# Mutating a nanobody against a bacterial response regulator

The target was a response regulator transcription factor from Burkholderiales, possibly a single domain of the full protein. Its binding site combined a helical surface, where hydrophobic side chains lay among polar and acidic ones, with a neighbouring loop.

Target sequence: MPPAYRIAVVESDDLMRQLIVQWLAEAGHTVTVAQPGTLAGLQVDLVIANVSSPRSAAPLVRRLKALQHVPLIVLSARLGRGQGTSAPLIGQLGAAAVLPKPFTHGELMQAVETAMG

Starting nanobody (VHH): QVQLVESGGGLVQPGGSLRLSCAASGSISSLKDMGWYRQAPGKQRELVAHIFSRGNTIYADSVKGRFTISRDNAKNTVYLQMNSLKPEDTAVYYCNEGEPVVGSSGELALDVAESWGQGTQVTVSS

Residues are numbered sequentially along each chain, without antibody numbering conventions. Every structure, and every gain, loss or tie in binding, was a computed estimate rather than a measurement.

At the start, the binder's CDR2 lay along the target helix carrying L15, Q18, L19, Q22 and E26. Its CDR3 reached target M16, W23, H105 and the loop around F103, while framework residues met target D14 and L15.

## I58F and D111E

Set against the starting design, the mutant with I58F in CDR2 and D111E in CDR3 was predicted to bind far worse. Binder I58 had nestled against target L15, Q18 and L19, whereas D111 had no stable contact. The mutant could not be placed reliably on the target. A phenyl ring may have been too bulky for position 58, although D111E could have contributed.

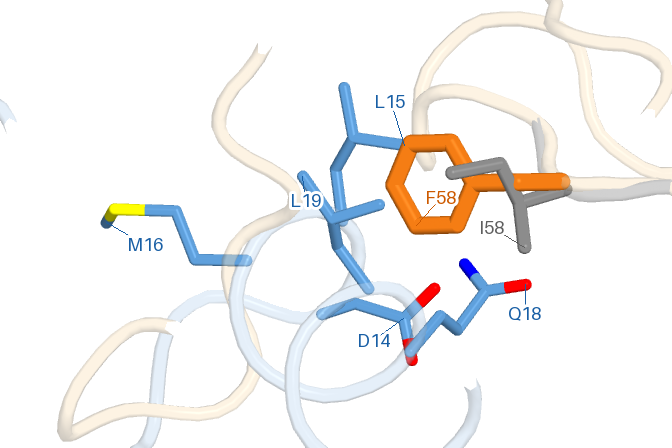
I58F laid onto the earlier pose near target L15, Q18 and L19, with the old side chain gray, the new one orange and target residues blue. Dashes in these pictures mark polar contacts in a single prediction; the description keeps to bonds found in a majority of the models.

## I58Y

The predicted effect of I58Y alone was unfavorable. Again, no dependable pose emerged. Both aromatic replacements had now fared poorly, suggesting that the surface formed by target L15, Q18 and L19 suited a compact, branched side chain. The starting design stayed in place.

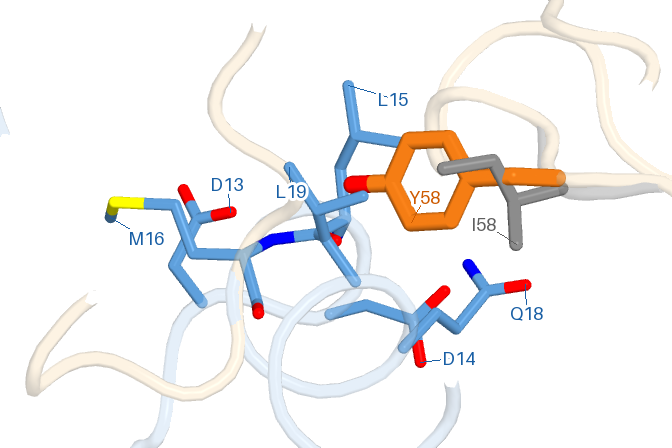
I58Y laid onto the earlier pose near target L15, Q18 and L19.

## A109R and L110A

Following A109R and L110A in CDR3, the modelled complex showed greatly improved binding. Neither original residue had a lasting target contact, nor did A110, and R109 only grazed target P102. Binder E99 gained a hydrogen bond to target W23, but binder V101 lost its packing with target P102 and F103, and V102 with target L19.

These contacts did not readily explain so large a gain. The pair may have helped CDR3 adopt a better shape. Both mutations were carried forward into the best design so far.

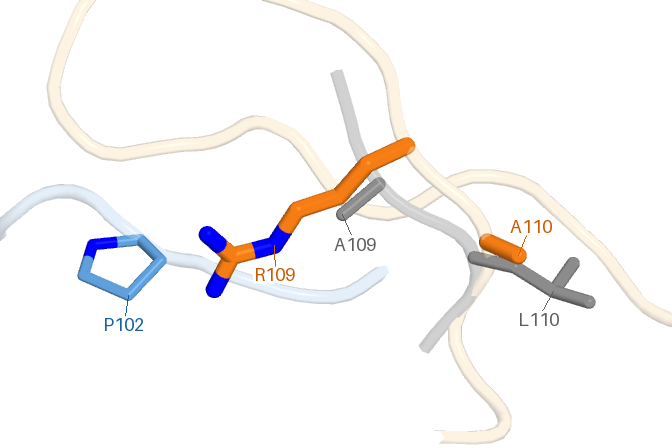
A109R and L110A beside target P102.

## R54T and S104V

Benchmarked against the best design so far, the mutant with R54T in CDR2 and S104V in CDR3 ranked lower for predicted binding. Binder R54, initially salt-bridged to target E26, had no stable contact by this stage, and T54 only brushed target Q22. Binder S104 had lightly touched target A77, R78, K101 and P102, while valine settled against K101 and P102. That closer packing brought no net benefit, and either mutation could have caused the loss.

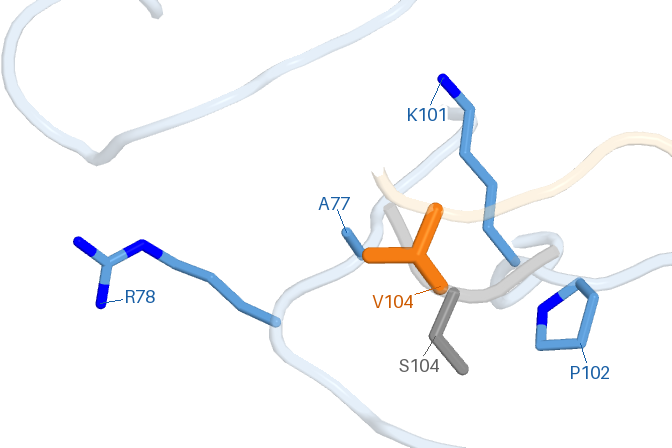
S104V near target A77, R78, K101 and P102.

## S104E

The S104E mutant was predicted to bind more tightly than the best design so far. Where serine had made only glancing contacts, glutamate formed a salt bridge with target R78 and rested against target P102. A longer, negatively charged side chain plausibly suited this basic edge of the site. Made alone, the mutation could take the credit, and it was kept.

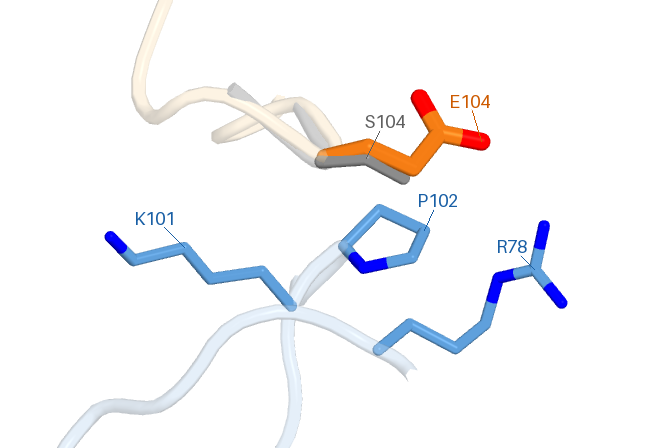
S104E near target R78, K101 and P102.

## F52R and G106E

With F52R in CDR2 and G106E in CDR3, predicted binding deteriorated sharply. Binder F52 had lain against target L19 and Q22, and G106 had skimmed target D13, M16 and K101. The mutant had no trustworthy pose. Arginine put a charge where a ring had covered a leucine, and glutamate added bulk and negative charge near target D13. Either could have been disruptive, and neither was retained.

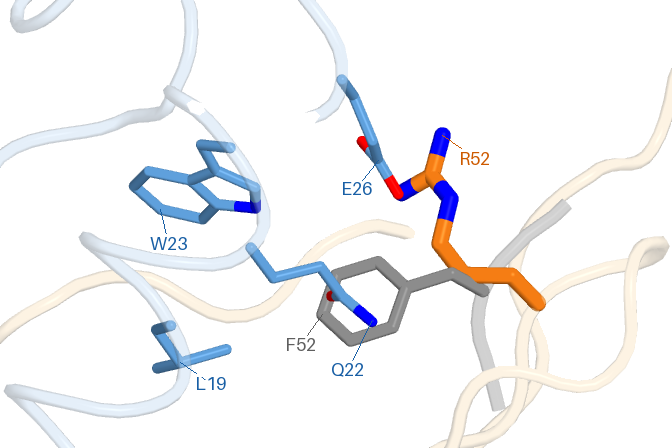
F52R near target L19, Q22, W23 and E26.

## V102Q and G103S

The CDR3 mutant V102Q with G103S was compared with the best design so far, and its computed binding was far inferior. Binder V102 had sat against target M16, W23 and F103, with a backbone-to-backbone hydrogen bond to F103. Binder G103 had only skirted target K101 and P102.

No reliable pose was found. Polar glutamine was probably a poor match for valine's hydrophobic surroundings, though losing the flexible glycine may also have mattered.

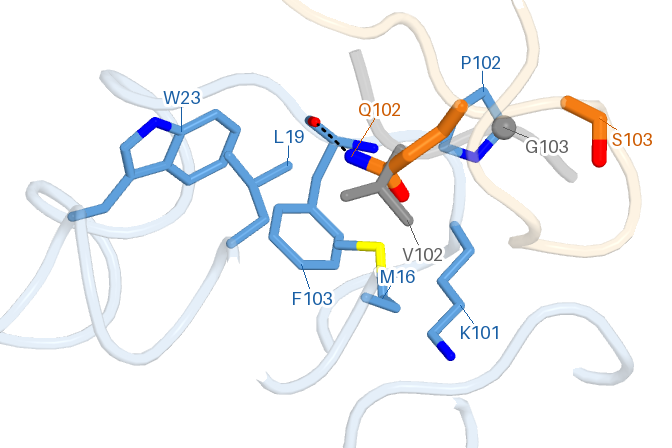
V102Q and G103S near target M16, W23, K101, P102 and F103.

## F52L and G103L

The computed effect of F52L with G103L was strongly unfavorable. Binder L52 met target Q22, W23 and E26 but no longer covered L19, while L103 made only faint contacts with target M16, K101 and P102. Binder R54 regained contact with target E26, but I58 lost target L15 and E99 lost its hydrogen bond to target H105. These scattered changes suggested a shifted interface, so staying hydrophobic at position 52 had not been enough to preserve the fit of this double mutant.

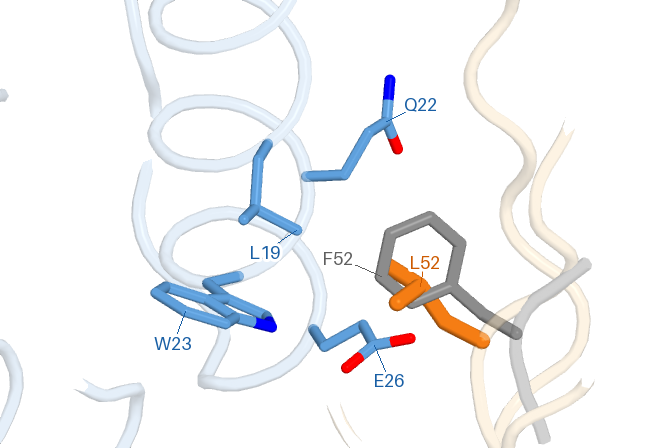
F52L near target L19, Q22, W23 and E26.

## L108I and E114T

After L108I and E114T in CDR3, the complex showed improved binding in the prediction. Binder I108 touched target L15, M16 and L19, just as leucine had, and position 114 had no persistent contact before or after. The contacts therefore left the gain unexplained. Isoleucine's branching near the backbone might have steadied the loop, or removing a charge might have helped. Both mutations joined the best design so far.

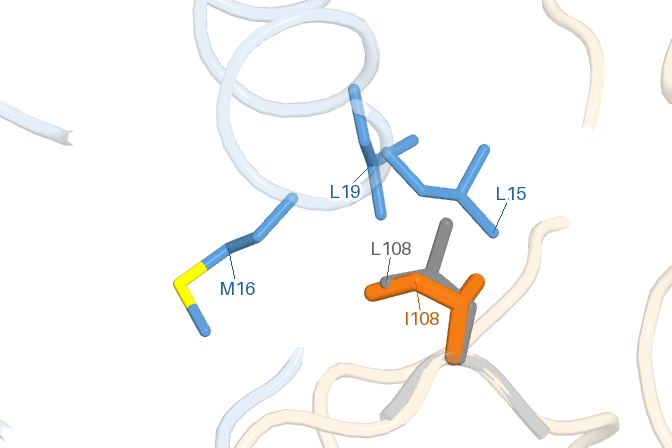
L108I against target L15, M16 and L19.

## R54L and I108R

The mutant with R54L and I108R ranked far below the best design so far for predicted binding. Binder R54 had been resting against target E26, and leucine lost that contact. Binder R108 still met target L15 and M16 and formed a salt bridge with target D13, but gave up L19.

Binder V101 also gained contact with target P102, and V102 with target L19 and I20, yet these additions did not rescue the mutant. A charged group probably suited this hydrophobic patch poorly, although R54L may have shared the blame.

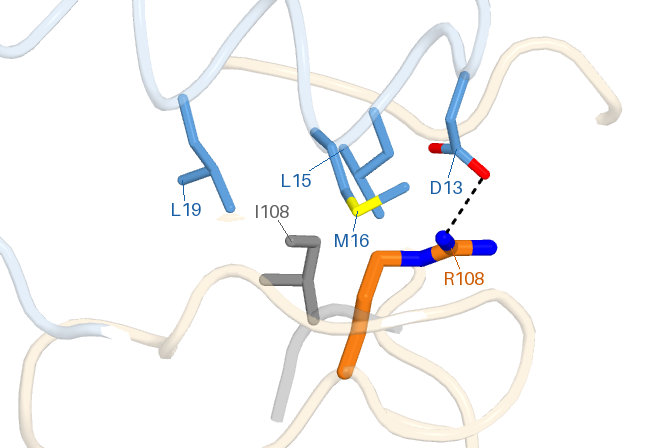
I108R near target D13, L15, M16 and L19.

## E99S

The CDR3 mutant E99S was expected to bind about as tightly as the best design so far. Binder E99 had leaned on and hydrogen-bonded to target H105, but also sat near the like charge of target E26. Serine only grazed target W23 and H105. Losing a helpful contact and relieving a repulsion may have cancelled out. E99 was retained.

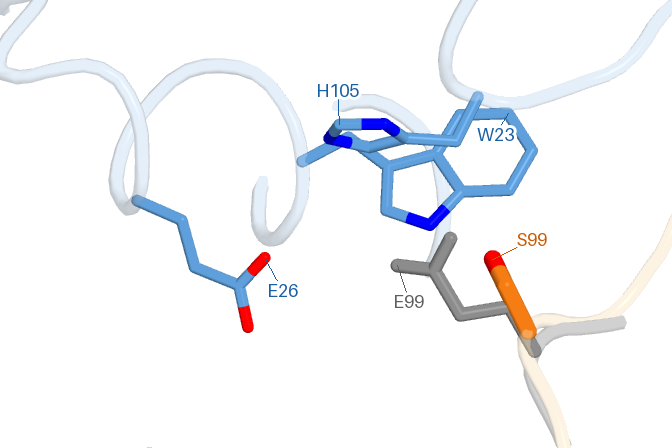
E99S near target W23, E26 and H105.

## G106P

With G106P, modelled binding deteriorated. Binder G106 had lightly touched target M16 and K101, whereas proline kept no stable contact. Nearby, binder E104 came against target A77 and binder E107 against target D13, while E99 no longer sat close to target E26. Proline restricts the backbone, so it may have forced CDR3 out of a shape that glycine allowed.

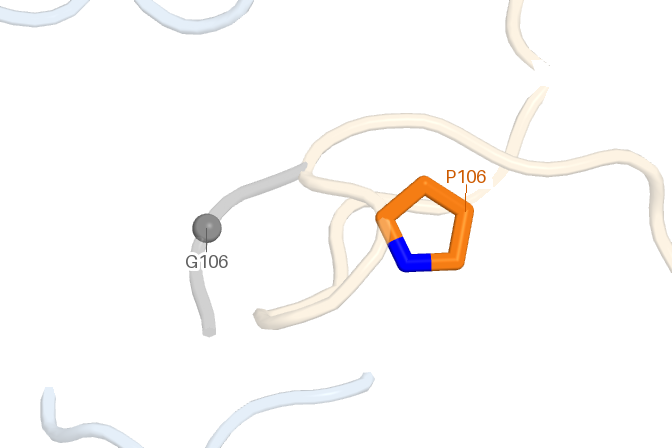
G106P, with the old binder laid onto the new pose and no target residue close enough to be drawn.

## Y59L and R109K

The mutant with Y59L in CDR2 and R109K in CDR3 was indistinguishable from the best design so far in predicted binding. Binder position 59 kept its hydrogen bond to target Q18, which came from the backbone and so did not require tyrosine. K109 preserved the positive charge but lost the faint touch on target P102. The salt bridge from binder E104 to target R78, missing from the model of the best design so far, reappeared. Neither mutation was adopted.

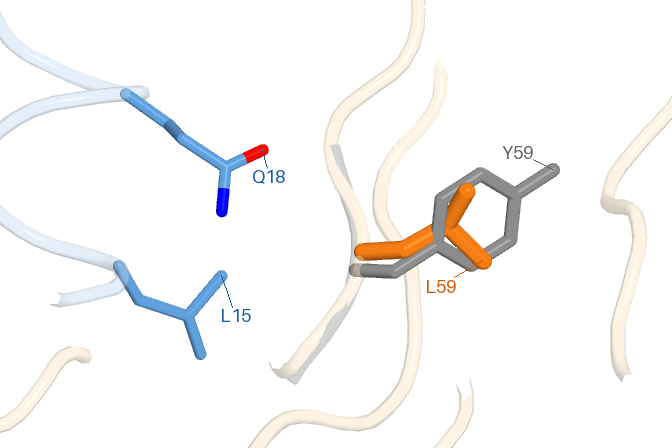
Y59L near target L15 and Q18.

## E99F and G103N

The effect of E99F with G103N was computed to be unfavorable. Binder F99 lay against target W23 and H105 but could not make glutamate's hydrogen bond, and N103 skirted target K101 and P102 as glycine had. Binder F52 gained contact with target W23 and E26, binder D33 came near the like charge of E26, and binder V102 lost W23. The new ring may have displaced valine from the tryptophan, though the loss of glycine was another possible cause.

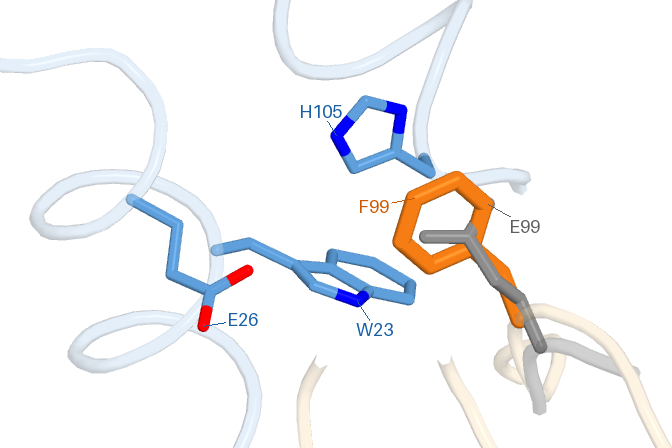
E99F near target W23, E26 and H105.

## E99F and V102Q

Following E99F and V102Q, the model showed severely impaired binding. The mutant could not be positioned with confidence, leaving no evidence that the contacts of binder E99 with target H105, or V102 with target M16, W23 and F103, survived. Both mutants containing V102Q had fared this badly, which pointed toward a need for valine's hydrophobic contact without isolating it.

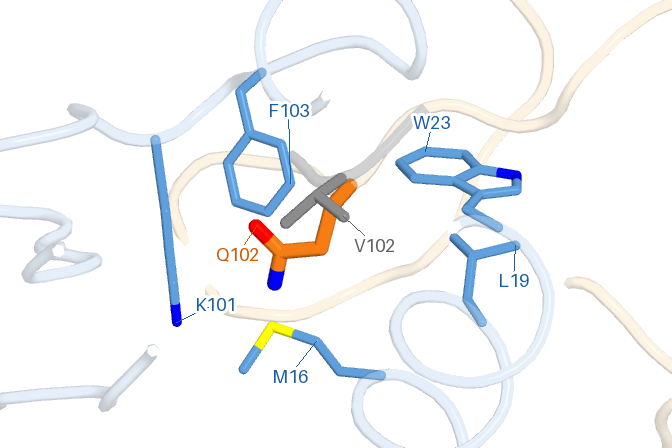
V102Q near target M16, L19, W23, K101 and F103.

## F52Y and R54Q

Against the best design so far, the CDR2 mutant F52Y with R54Q ranked lower for predicted binding. Binder Y52 kept contact with target Q22 but lost L19, and Q54 lost arginine's contact with target E26. Tyrosine's hydroxyl may have shifted the ring away from the leucine, while glutamine removed a positive charge near an acidic residue. Their contributions could not be separated.

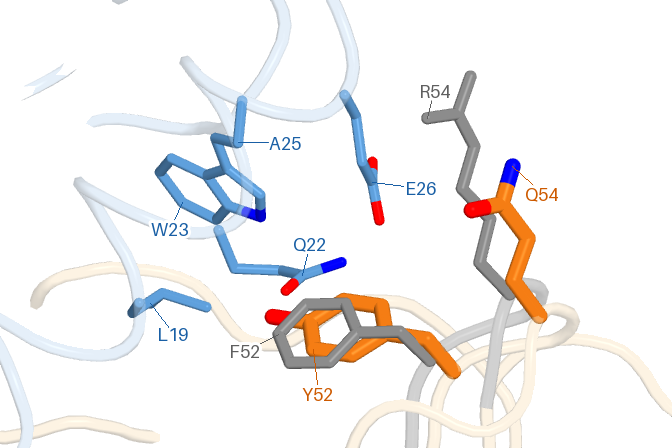
F52Y and R54Q near target L19, Q22, W23 and E26.

## The best design overall

The best design carried S104E, L108I, A109R, L110A and E114T, all in CDR3. It was predicted to bind far better than the start, with a confidently modelled interface.

Final sequence: QVQLVESGGGLVQPGGSLRLSCAASGSISSLKDMGWYRQAPGKQRELVAHIFSRGNTIYADSVKGRFTISRDNAKNTVYLQMNSLKPEDTAVYYCNEGEPVVGESGEIRADVATSWGQGTQVTVSS

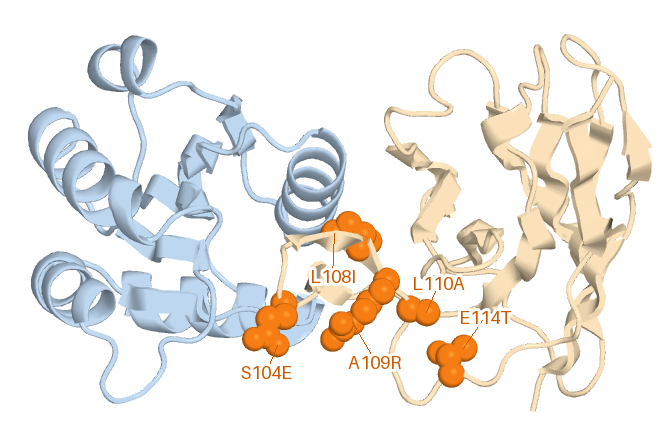
The whole final complex, with the target pale blue, the binder pale orange and side chains that differ from the start as orange spheres.

## What this target wants from a binder

The predictions favored hydrophobic cover for target L15, M16, L19, W23 and F103. Binder F52, I58, V102 and I108 supplied it, helped by L47 and P100. That meant phenylalanine at 52 and compact, branched side chains at 58, 102 and 108, with the backbone of 102 bonded to target F103.

Polar contacts surrounded this core: binder K64 with target D14, N56 with target Q22, the backbone of 59 with target Q18, and E99 with target H105, although serine served about as well at 99. Glutamate was favored at binder position 104, even though its bridge to target R78 came and went. The pairs R109 with A110 and I108 with T114 were also favored, for reasons the contacts did not reveal.

The predictions argued against aromatic rings at binder position 58 and proline at 106. More tentatively, because these mutations came in pairs, they discouraged polar or charged residues at 102 and 108, and replacing F52, R54 or G103. A new salt bridge did not guarantee better predicted binding when hydrophobic contact was given up alongside it.